Biochemist: What stands out on this target, a YopX protein domain-containing protein from Campylobacter, is a phenylalanine on a surface loop with arginines close by: a greasy ring in a positively charged setting. The binder is a nanobody, numbered here straight along its chain. The sequences are these.
Target: MKLKDFDFRIADKEKARDYIYHFDPKKFMEKMLIDTSLYETLELELWSGVCDKRGFRIYEGDIIECEAKITGLYKKVRGSVIFKDRCFYVLVNKDIYKLNTLLNIKLLGNIHEKKELLKD
Starting nanobody: QVQLVETGGGLVQAGGSLRLSCATSGFTYSIYLMGWYRQAPGKERELVASIDSGGFRNYADSVKGRFTISRDNAKNTISLEMNSLKPDDTAVYYCNIGSYSSPEEENWGQGTQVTVSS

The predicted pose of the binder on its target:
């Protein structure tokens, strides 16, 4: 795997704005040099390999709206993106759906900044 | 308060080239995603190209290899270089910005008309 074909982002729990940093080796190294406490607060969130309809990359911890096939019909659902058992899923309440089977994905936010979006 | 101003549209012969520009201002958040969309008469607005803050580019299949998106973070501008234009590229072109903090926020300019004659 070439480095350009691998992606993840860094979640920084200590910042209220610009909470998510997309991986860039130069920007990441600059950040670590400025604030050495980042090692203890940063979380790695994998890119799922999927983009929403606007081109937002969908990462672990994102909150999305999409269409899932439930009892033979596509229904609009909302959930958080998780990585489990080597696959990406959307967690909708207690149910999980494989991310690559979903249609019309729309990024709404992420669990670090807009967790309230999951309380329908 | 957010302003998006598209320029560079016009009439061009098939096989020709155009360069679109978009000036952005009036936002208080970090812009992650910038993109170009187009809307032909009677069709829905569709993504043409996008570029994120890390420089990763996405293109619609119909324009891949012909169009190039670029951004200037210092000036908060994006450009779309369009080569080998086809009549099917005729549309109003819009730029757009997005943030992971408020990805649902939709801000559209007036657009710029691109007309490609055969």
């Amino acid at each position: 795997m070439k480095l350009k074909d691998f992606d993840f982002r860094i979640a920084d729990k200590e910042k209220a704005r610009d909470y998510i940093y997309h991986f860039d080796p130069k920007k990441f190294m600059e950040k670590m040099l400025i604030d050495t406490s980042l090692y203890e607060t940063l979380e790695l969130e994998l890119w799922s390999g999927v983009c929403d309809k606007r081109g937002f990359r969908i990462y672990e911890g994102d909150i999305i709206e999409c269409e899932a096939k439930i009892t033979g019909l596509y229904k609009k659902v909302r959930g958080s993106v998780i990585f489990k058992d080597r696959c990406f899923y959307v967690l909708v309440n207690k149910d999980i759906y494989k991310l690559n089977t979903l249609l019309n994905i729309k990024l709404l936010g992420n669990i670090h900044e807009k967790k309230e979006l999951l309380k329908d | 308060q957010v302003q998006l101003v598209e320029t560079g549209g016009g009439l061009v012969q098939a096989g020709g080239s155009l360069r679109l520009s978009c000036a952005t201002s009036g936002f208080t958040y970090s812009i992650y995603l910038m993109g170009w969309y187009r809307q032909a008469p009677g069709k829905e607005r569709e993504l043409v190209a996008s570029i994120d803050s890390g420089g990763f580019r996405n293109y619609a299949d119909s324009v891949k290899g012909r169009f190039t998106i670029s951004r200037d973070n210092a000036k908060n501008t994006i450009s779309l270089e369009m080569n080998s234009l086809k009549p099917d590229d005729t549309a109003v072109y819009y730029c757009n910005i997005g943030s992971y903090s408020s990805p649902e926020e939709e801000n559209w300019g007036q657009g710029t008309q691109v007309t490609v004659s055969s």

Structural biologist: One caution first: the structures, and every verdict on whether a change helps, hurts or leaves binding alone, are computed, not measured.

Biochemist: Then start in CDR2. The binder's F56 lies against the target's R57, and the mutation is F56Y. Would it be a step backward for this binder?

Structural biologist: No, more like standing still, by the model's estimate. Y56 still lies against R57, probably because either aromatic ring can cover the arginine. The starting design remains the incumbent.

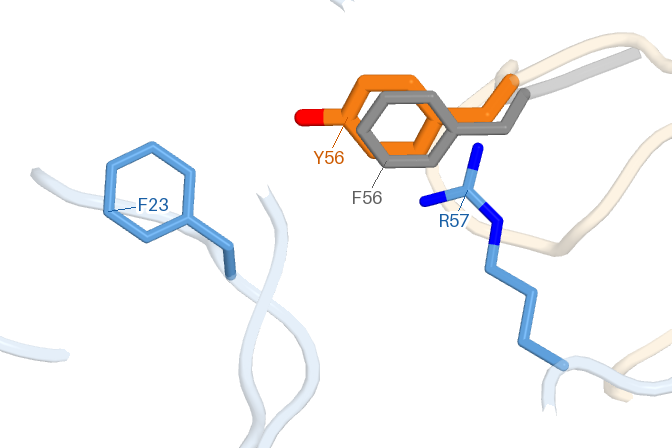
Close-up of F56Y, with the old side chain in gray, the new one in orange and the target's F23 and R57 in blue. Only one of the repeated predictions is pictured each time, with dashes for its possible hydrogen bonds; the text follows the consensus of the predictions, so the two can differ.

Biochemist: Next, a CDR3 pair: Y100L with P103T. Y100 packs against the target's H22, F56, Y59 and L107, and its side chain hydrogen-bonds to the backbone of R57. P103 packs on F56, L107, L108 and G109, with a backbone hydrogen bond to R54. Is it correct to say that this variant outperforms the incumbent?

Structural biologist: Incorrect; it is predicted to underperform. The model gives no reliable placement, so new contacts can't be read. Leucine cannot make tyrosine's side-chain hydrogen bond, which may contribute, but the two mutations can't be separated. The incumbent stays.

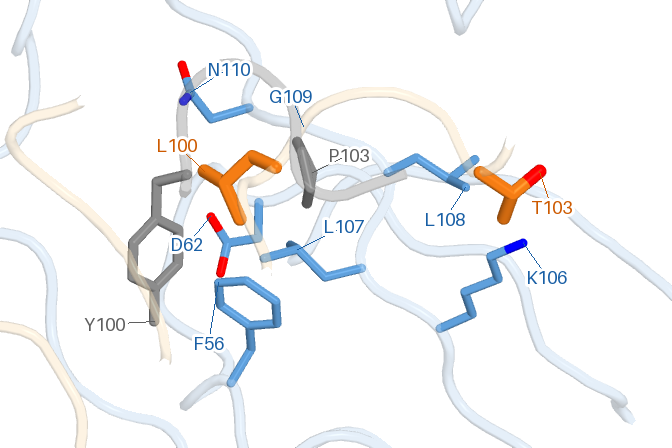
Close-up of Y100L and P103T, laid onto the earlier design's pose, with the target's F56, D62, K106, L107, L108, G109 and N110.

Biochemist: Still in CDR3, S99D. S99 only grazes the target's F56. How does it look for binding?

Structural biologist: Promising: predicted binding improves, and S99D becomes the incumbent. D99 itself still only grazes F56. Elsewhere, the binder's Y37 now packs on the target's R54 and hydrogen-bonds to its backbone, while Y32, L33 and Y100 each lose a contact. The added negative charge may suit this arginine-rich surface, but the contacts don't prove it.

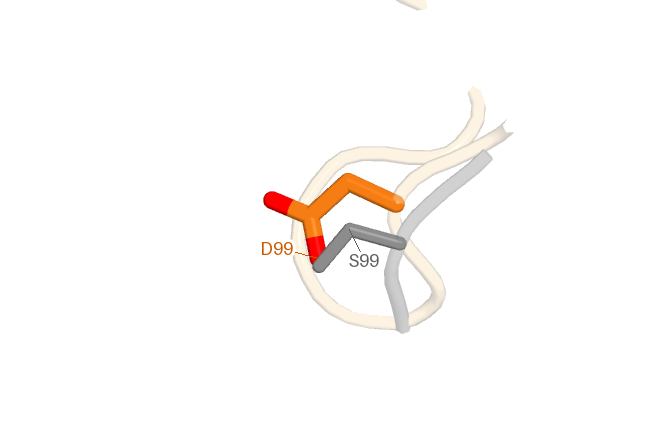
Close-up of S99D, where no target residue is close enough to be drawn.

Biochemist: The same position again, now D99Y together with P103F. D99 grazes the target's F56; P103 has the packing and R54 backbone bond described earlier. Does the pair improve binding, or is it a liability?

Structural biologist: It's a serious liability in the predictions, far worse than the incumbent, which stays. The modelled pose isn't trustworthy. Two bulky rings may be hard to fit here, though neither can be blamed alone.

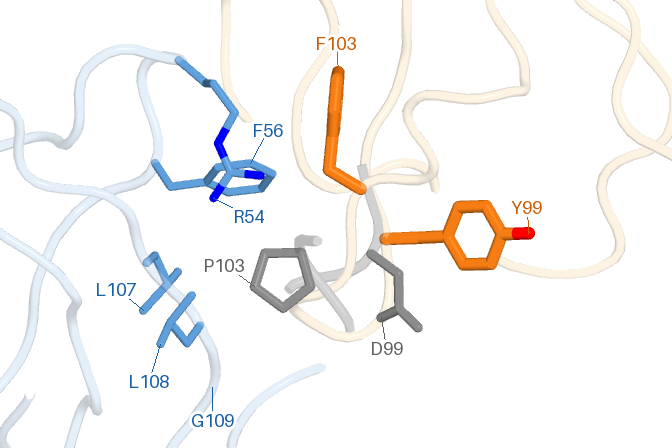
Close-up of P103F and D99Y, with the target's R54, F56, L107, L108 and G109.

Biochemist: Now S53A in CDR2 with S101D in CDR3. S53 just brushes the target's H22. S101 hydrogen-bonds to E113 and, through its backbone, to K114. Does this variant tighten or loosen the modelled complex?

Structural biologist: It loosens it drastically, so the incumbent stays. No dependable contacts emerge. An aspartate facing E113 would set negative against negative, a likely problem, but S53A came along too.

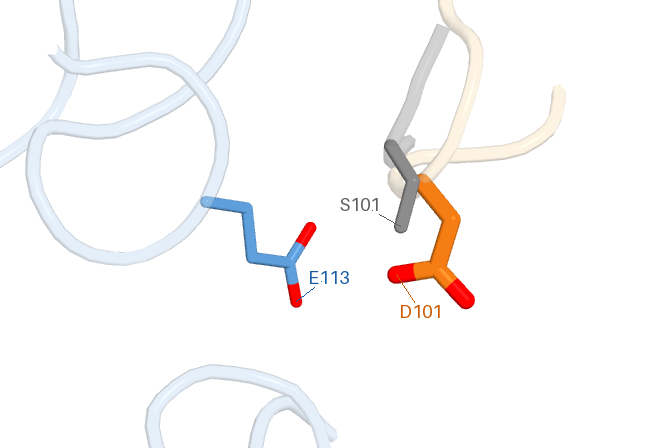
Close-up of S101D, with the target's E113.

Biochemist: Y100R, alone. In the incumbent, Y100 hydrogen-bonds to the target's R9 and D62 and packs on F56, Y59, D62 and L107. Would this be a step backward?

Structural biologist: Yes, predicted binding worsens, and the incumbent stays. R100 gains a salt bridge with D62 and keeps much of the packing, but it also sits near R9. Repulsion between those like charges may outweigh the gain.

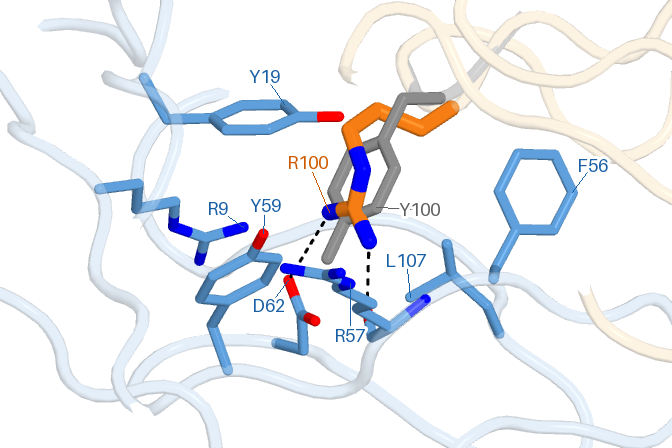
Close-up of Y100R, with the target's R9, Y19, F56, R57, Y59, D62 and L107.

Biochemist: S50K in CDR2 with S101H in CDR3. S50 barely reaches the target's G55; S101 bonds to E113 and K114 as before. Is it correct that this variant outperforms the incumbent?

Structural biologist: Incorrect; the model has it underperforming, and the incumbent stays. H101 keeps both hydrogen bonds and adds packing on E113. K50, however, comes near R54, and contacts to R54 from the binder's Y37 and L47 vanish. Charge repulsion from K50 is a plausible cause, not an isolated one.

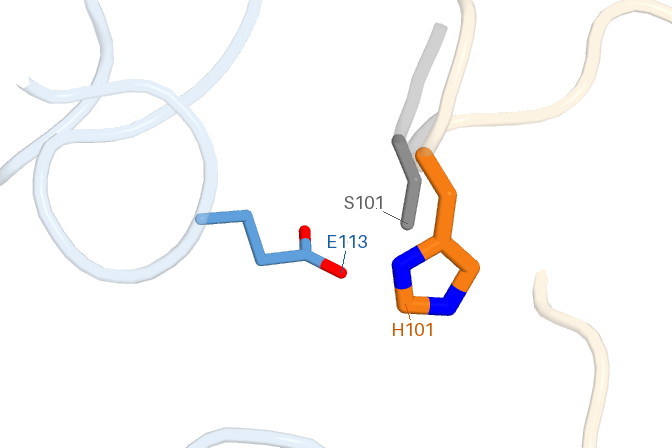
Close-up of S101H, with the target's E113.

Biochemist: Back to CDR2 for D52R. D52 forms a salt bridge with the target's R57. How does the swap look for binding?

Structural biologist: Poor; binding is predicted to deteriorate, and the incumbent stays. R52 finds a new salt bridge with D7 and contacts H22, but now sits near R57 with the same charge. Losing an attraction and gaining a repulsion there probably costs more than D7 repays.

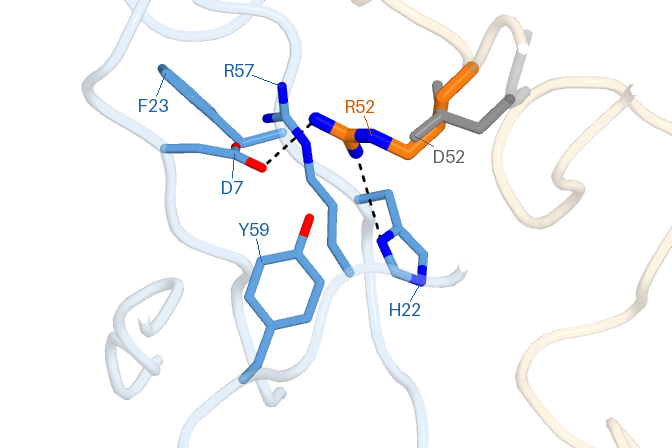
Close-up of D52R, with the target's D7, H22, F23, R57 and Y59.

Biochemist: Then D52Y, replacing that same salt-bridging acid with an aromatic. Does it improve binding, or is it a liability?

Structural biologist: A liability, by prediction; the incumbent stays. Y52 packs on the target's H22, F56 and R57 and hydrogen-bonds to R57's backbone. Even so, more contact doesn't appear to make up for the missing negative charge.

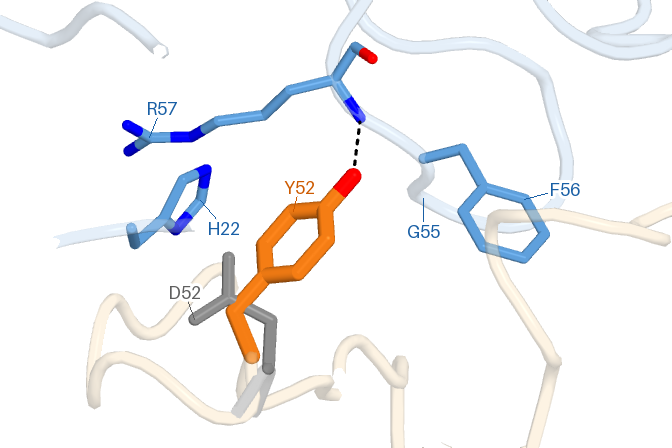
Close-up of D52Y, with the target's H22, G55, F56 and R57.

Biochemist: F56D in CDR2 with N96E in CDR3. The binder's F56 packs on the target's W47 and R57, and N96 hydrogen-bonds to R54. Does the variant tighten or loosen the modelled complex?

Structural biologist: It loosens it by a wide margin, and the incumbent stays. The binding pose is too uncertain to interpret. Aspartate can't replace the ring's packing on W47, which may matter, but N96E could share the blame.

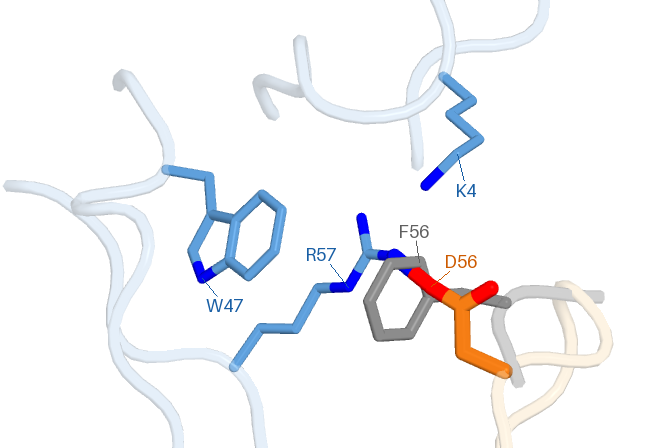
Close-up of F56D, with the target's K4, W47 and R57.

Biochemist: L33M in CDR1 with D99F in CDR3. L33 packs on the target's G55 and F56, while D99 grazes F56. Would this be a step backward?

Structural biologist: Yes, a large one in the predictions, and the incumbent stays. The model can't place the complex with confidence. D99F removes a negative charge from a positive surface, one possible reason, but L33M isn't tested separately.

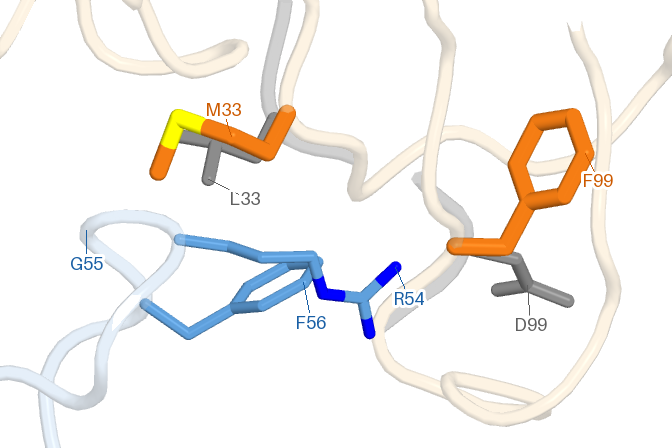
Close-up of L33M and D99F, with the target's R54, G55 and F56.

Biochemist: D52Q keeps a polar side chain but drops the charge that pairs with the target's R57. Is it correct to say it outperforms the incumbent?

Structural biologist: Incorrect; it is predicted to fall far short, and the incumbent stays. The new contacts can't be trusted, but glutamine cannot form a salt bridge with R57, so lost charge is again the likeliest reason.

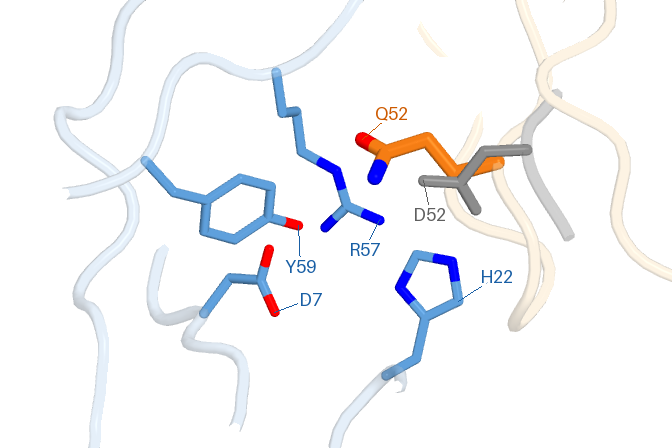
Close-up of D52Q, laid onto the earlier design's pose, with the target's D7, H22, R57 and Y59.

Biochemist: N58S in CDR2 with Y100I in CDR3. N58 only skims the target's C51 and G55; Y100 bonds to R9 and D62 and packs on F56, Y59, D62 and L107. How does that look?

Structural biologist: Very poor; predicted binding drops sharply, and the incumbent stays. There is no pose worth reading. Isoleucine lacks both the ring and the hydroxyl of tyrosine, a reasonable suspect, though N58S is also present.

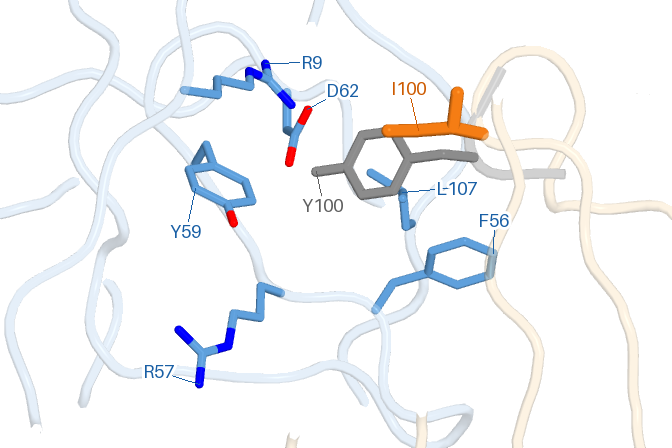
Close-up of Y100I, with the target's R9, F56, R57, Y59, D62 and L107.

Biochemist: I97E in CDR3. I97 hardly meets the target's R54. Does an acid there improve binding, or is it a liability?

Structural biologist: A liability, the model suggests, so the incumbent stays. E97 touches R54 no more than I97 did. The binder's E104 gains a salt bridge with the target's K106, but its E106 loses one with R54. That loss may contribute, though the contacts don't settle it.

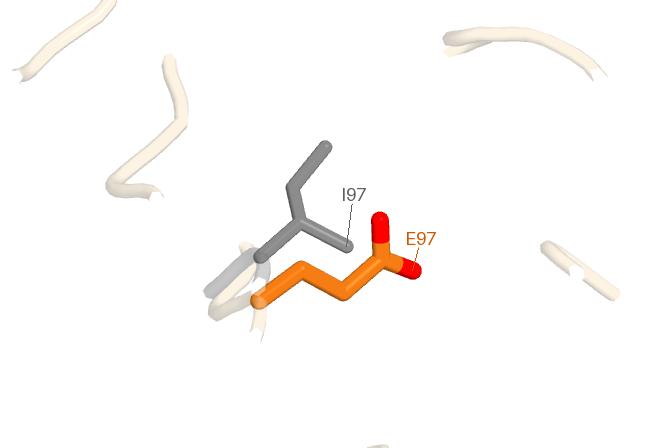
Close-up of I97E, where no target residue is close enough to be drawn.

Biochemist: E105I, also in CDR3, where E105 has only marginal contact with the target's R54. Does it tighten or loosen the modelled complex?

Structural biologist: Neither; it comes out about level, and the incumbent stays. I105 is just as marginal, which probably explains the small effect, although the neighboring E104 loses its packing on the target's L108.

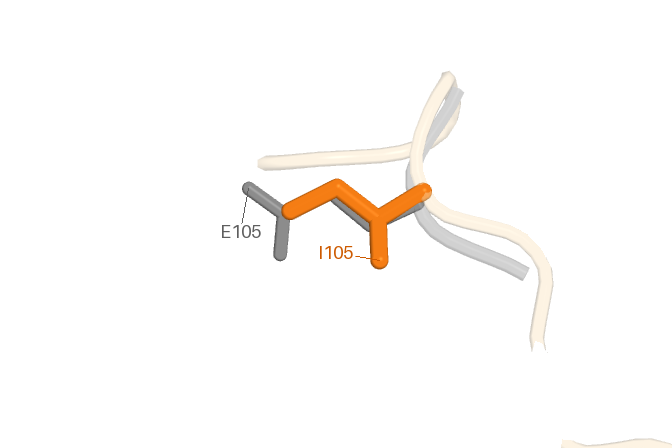
Close-up of E105I, where no target residue is close enough to be drawn.

Biochemist: I31N in CDR1. I31 packs on the target's I20, Y21 and H22. Would trading that greasy side chain be a step backward?

Structural biologist: No, a step forward in the predictions, and I31N joins S99D in the new incumbent. N31 hydrogen-bonds to the backbone of I20 and still packs on Y21. That polar contact may suit the loop better, even though Y100 loses its hydrogen bonds to R9 and D62.

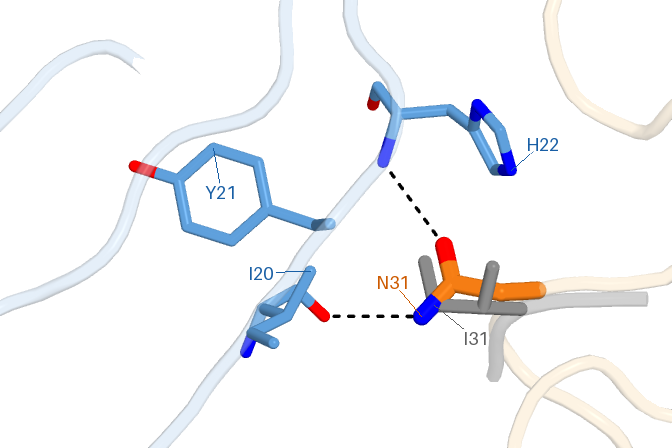
Close-up of I31N, with the target's I20, Y21 and H22.

Biochemist: P103L, alone this time. P103 packs on the target's F56, L107, L108 and G109, with its backbone bonded to R54. Does the variant outperform the incumbent?

Structural biologist: It doesn't; it is predicted to underperform, and the incumbent stays. L103 keeps the R54 bond and most of the packing but loses G109, and S101 loses its bond to E113. Leucine's different shape may fit less well.

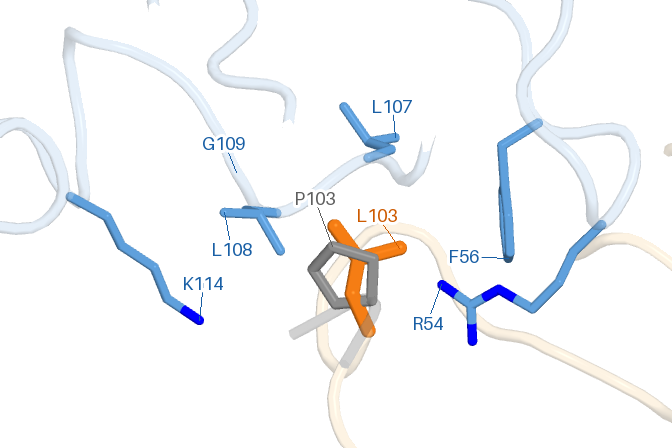
Close-up of P103L, with the target's R54, F56, L107, L108, G109 and K114.

Biochemist: And P103I, with the same proline contacts at stake. How does it look for binding?

Structural biologist: Very poor; the predicted loss is large, and the incumbent stays. The whole pose shifts. I103 packs on R54 and F56 but loses the backbone bond to R54 and the contacts with L107, L108 and G109. Isoleucine's branched bulk may not fit where proline did.

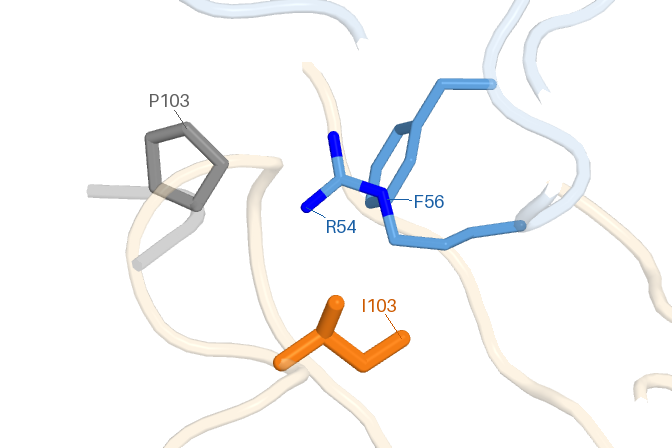
Close-up of P103I, with the old binder laid onto the new pose and the target's R54 and F56.

Biochemist: D52E in CDR2 with S102N in CDR3. D52 holds the salt bridge with the target's R57; S102 barely meets K114. Does the pair improve binding, or is it a liability?

Structural biologist: It improves predicted binding and becomes the incumbent. E52 keeps the salt bridge and also packs on F23 and R57, while N102 hydrogen-bonds to K114. Glutamate's extra length may help it reach F23, but the gain can't be divided between the two mutations.

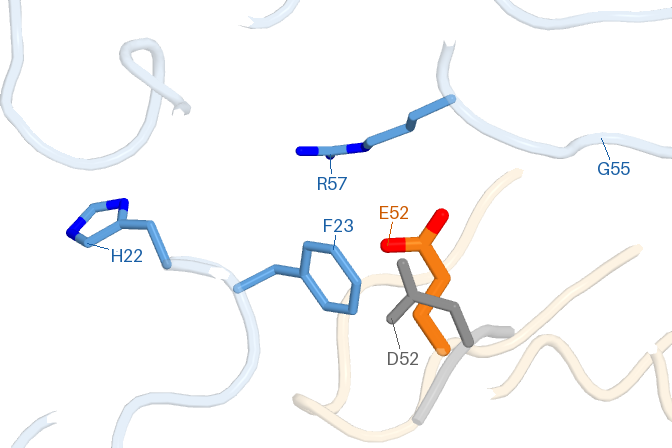
Close-up of D52E, with the target's H22, F23, G55 and R57.

Biochemist: So where does the design end up?

Structural biologist: With I31N, D52E, S99D and S102N together. It is predicted to be far better than the start, with moderate confidence in the modelled interface.
Final nanobody: QVQLVETGGGLVQAGGSLRLSCATSGFTYSNYLMGWYRQAPGKERELVASIESGGFRNYADSVKGRFTISRDNAKNTISLEMNSLKPDDTAVYYCNIGDYSNPEEENWGQGTQVTVSS

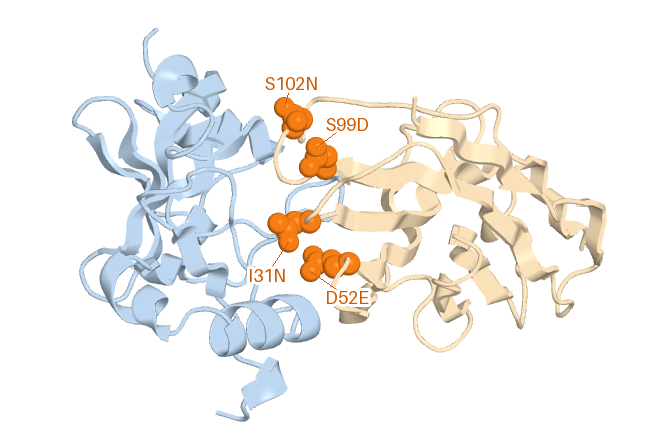
The whole final complex, with the target in pale blue, the binder in pale orange and the side chains that differ from the start as orange spheres.

Biochemist: What, then, does this target want from a binder?

Structural biologist: The predictions favor an acid at binder position 52, facing the target's R57. Arginine, tyrosine and glutamine all lose ground there; glutamate does well, though only tested alongside S102N. Position 100 favors tyrosine, which packs on the target's F56 and L107 and bonds to R57's backbone. Arginine is worse on its own, and leucine and isoleucine fail in pairs.

Biochemist: And the rest of CDR3?

Structural biologist: Keep proline at 103, against F56 and the L107 to G109 strand: leucine and isoleucine each lose alone, and threonine and phenylalanine lose in company. Aspartate at 99 is favored, while aromatics there fail only in pairs. Serine at 101 and asparagine at 96 look worth keeping, on less certain evidence. Position 105 tolerates change, but an acid at 97 doesn't help, so negative charge isn't welcome everywhere.

Biochemist: And outside CDR3?

Structural biologist: Asparagine at 31 is favored beside the target's Y21, and an aromatic at 56 covers R57, with phenylalanine and tyrosine equivalent. Above all, avoid placing positive charge near R9, R54 or R57, and don't count contacts alone: several variants gain new ones and are still predicted to bind worse.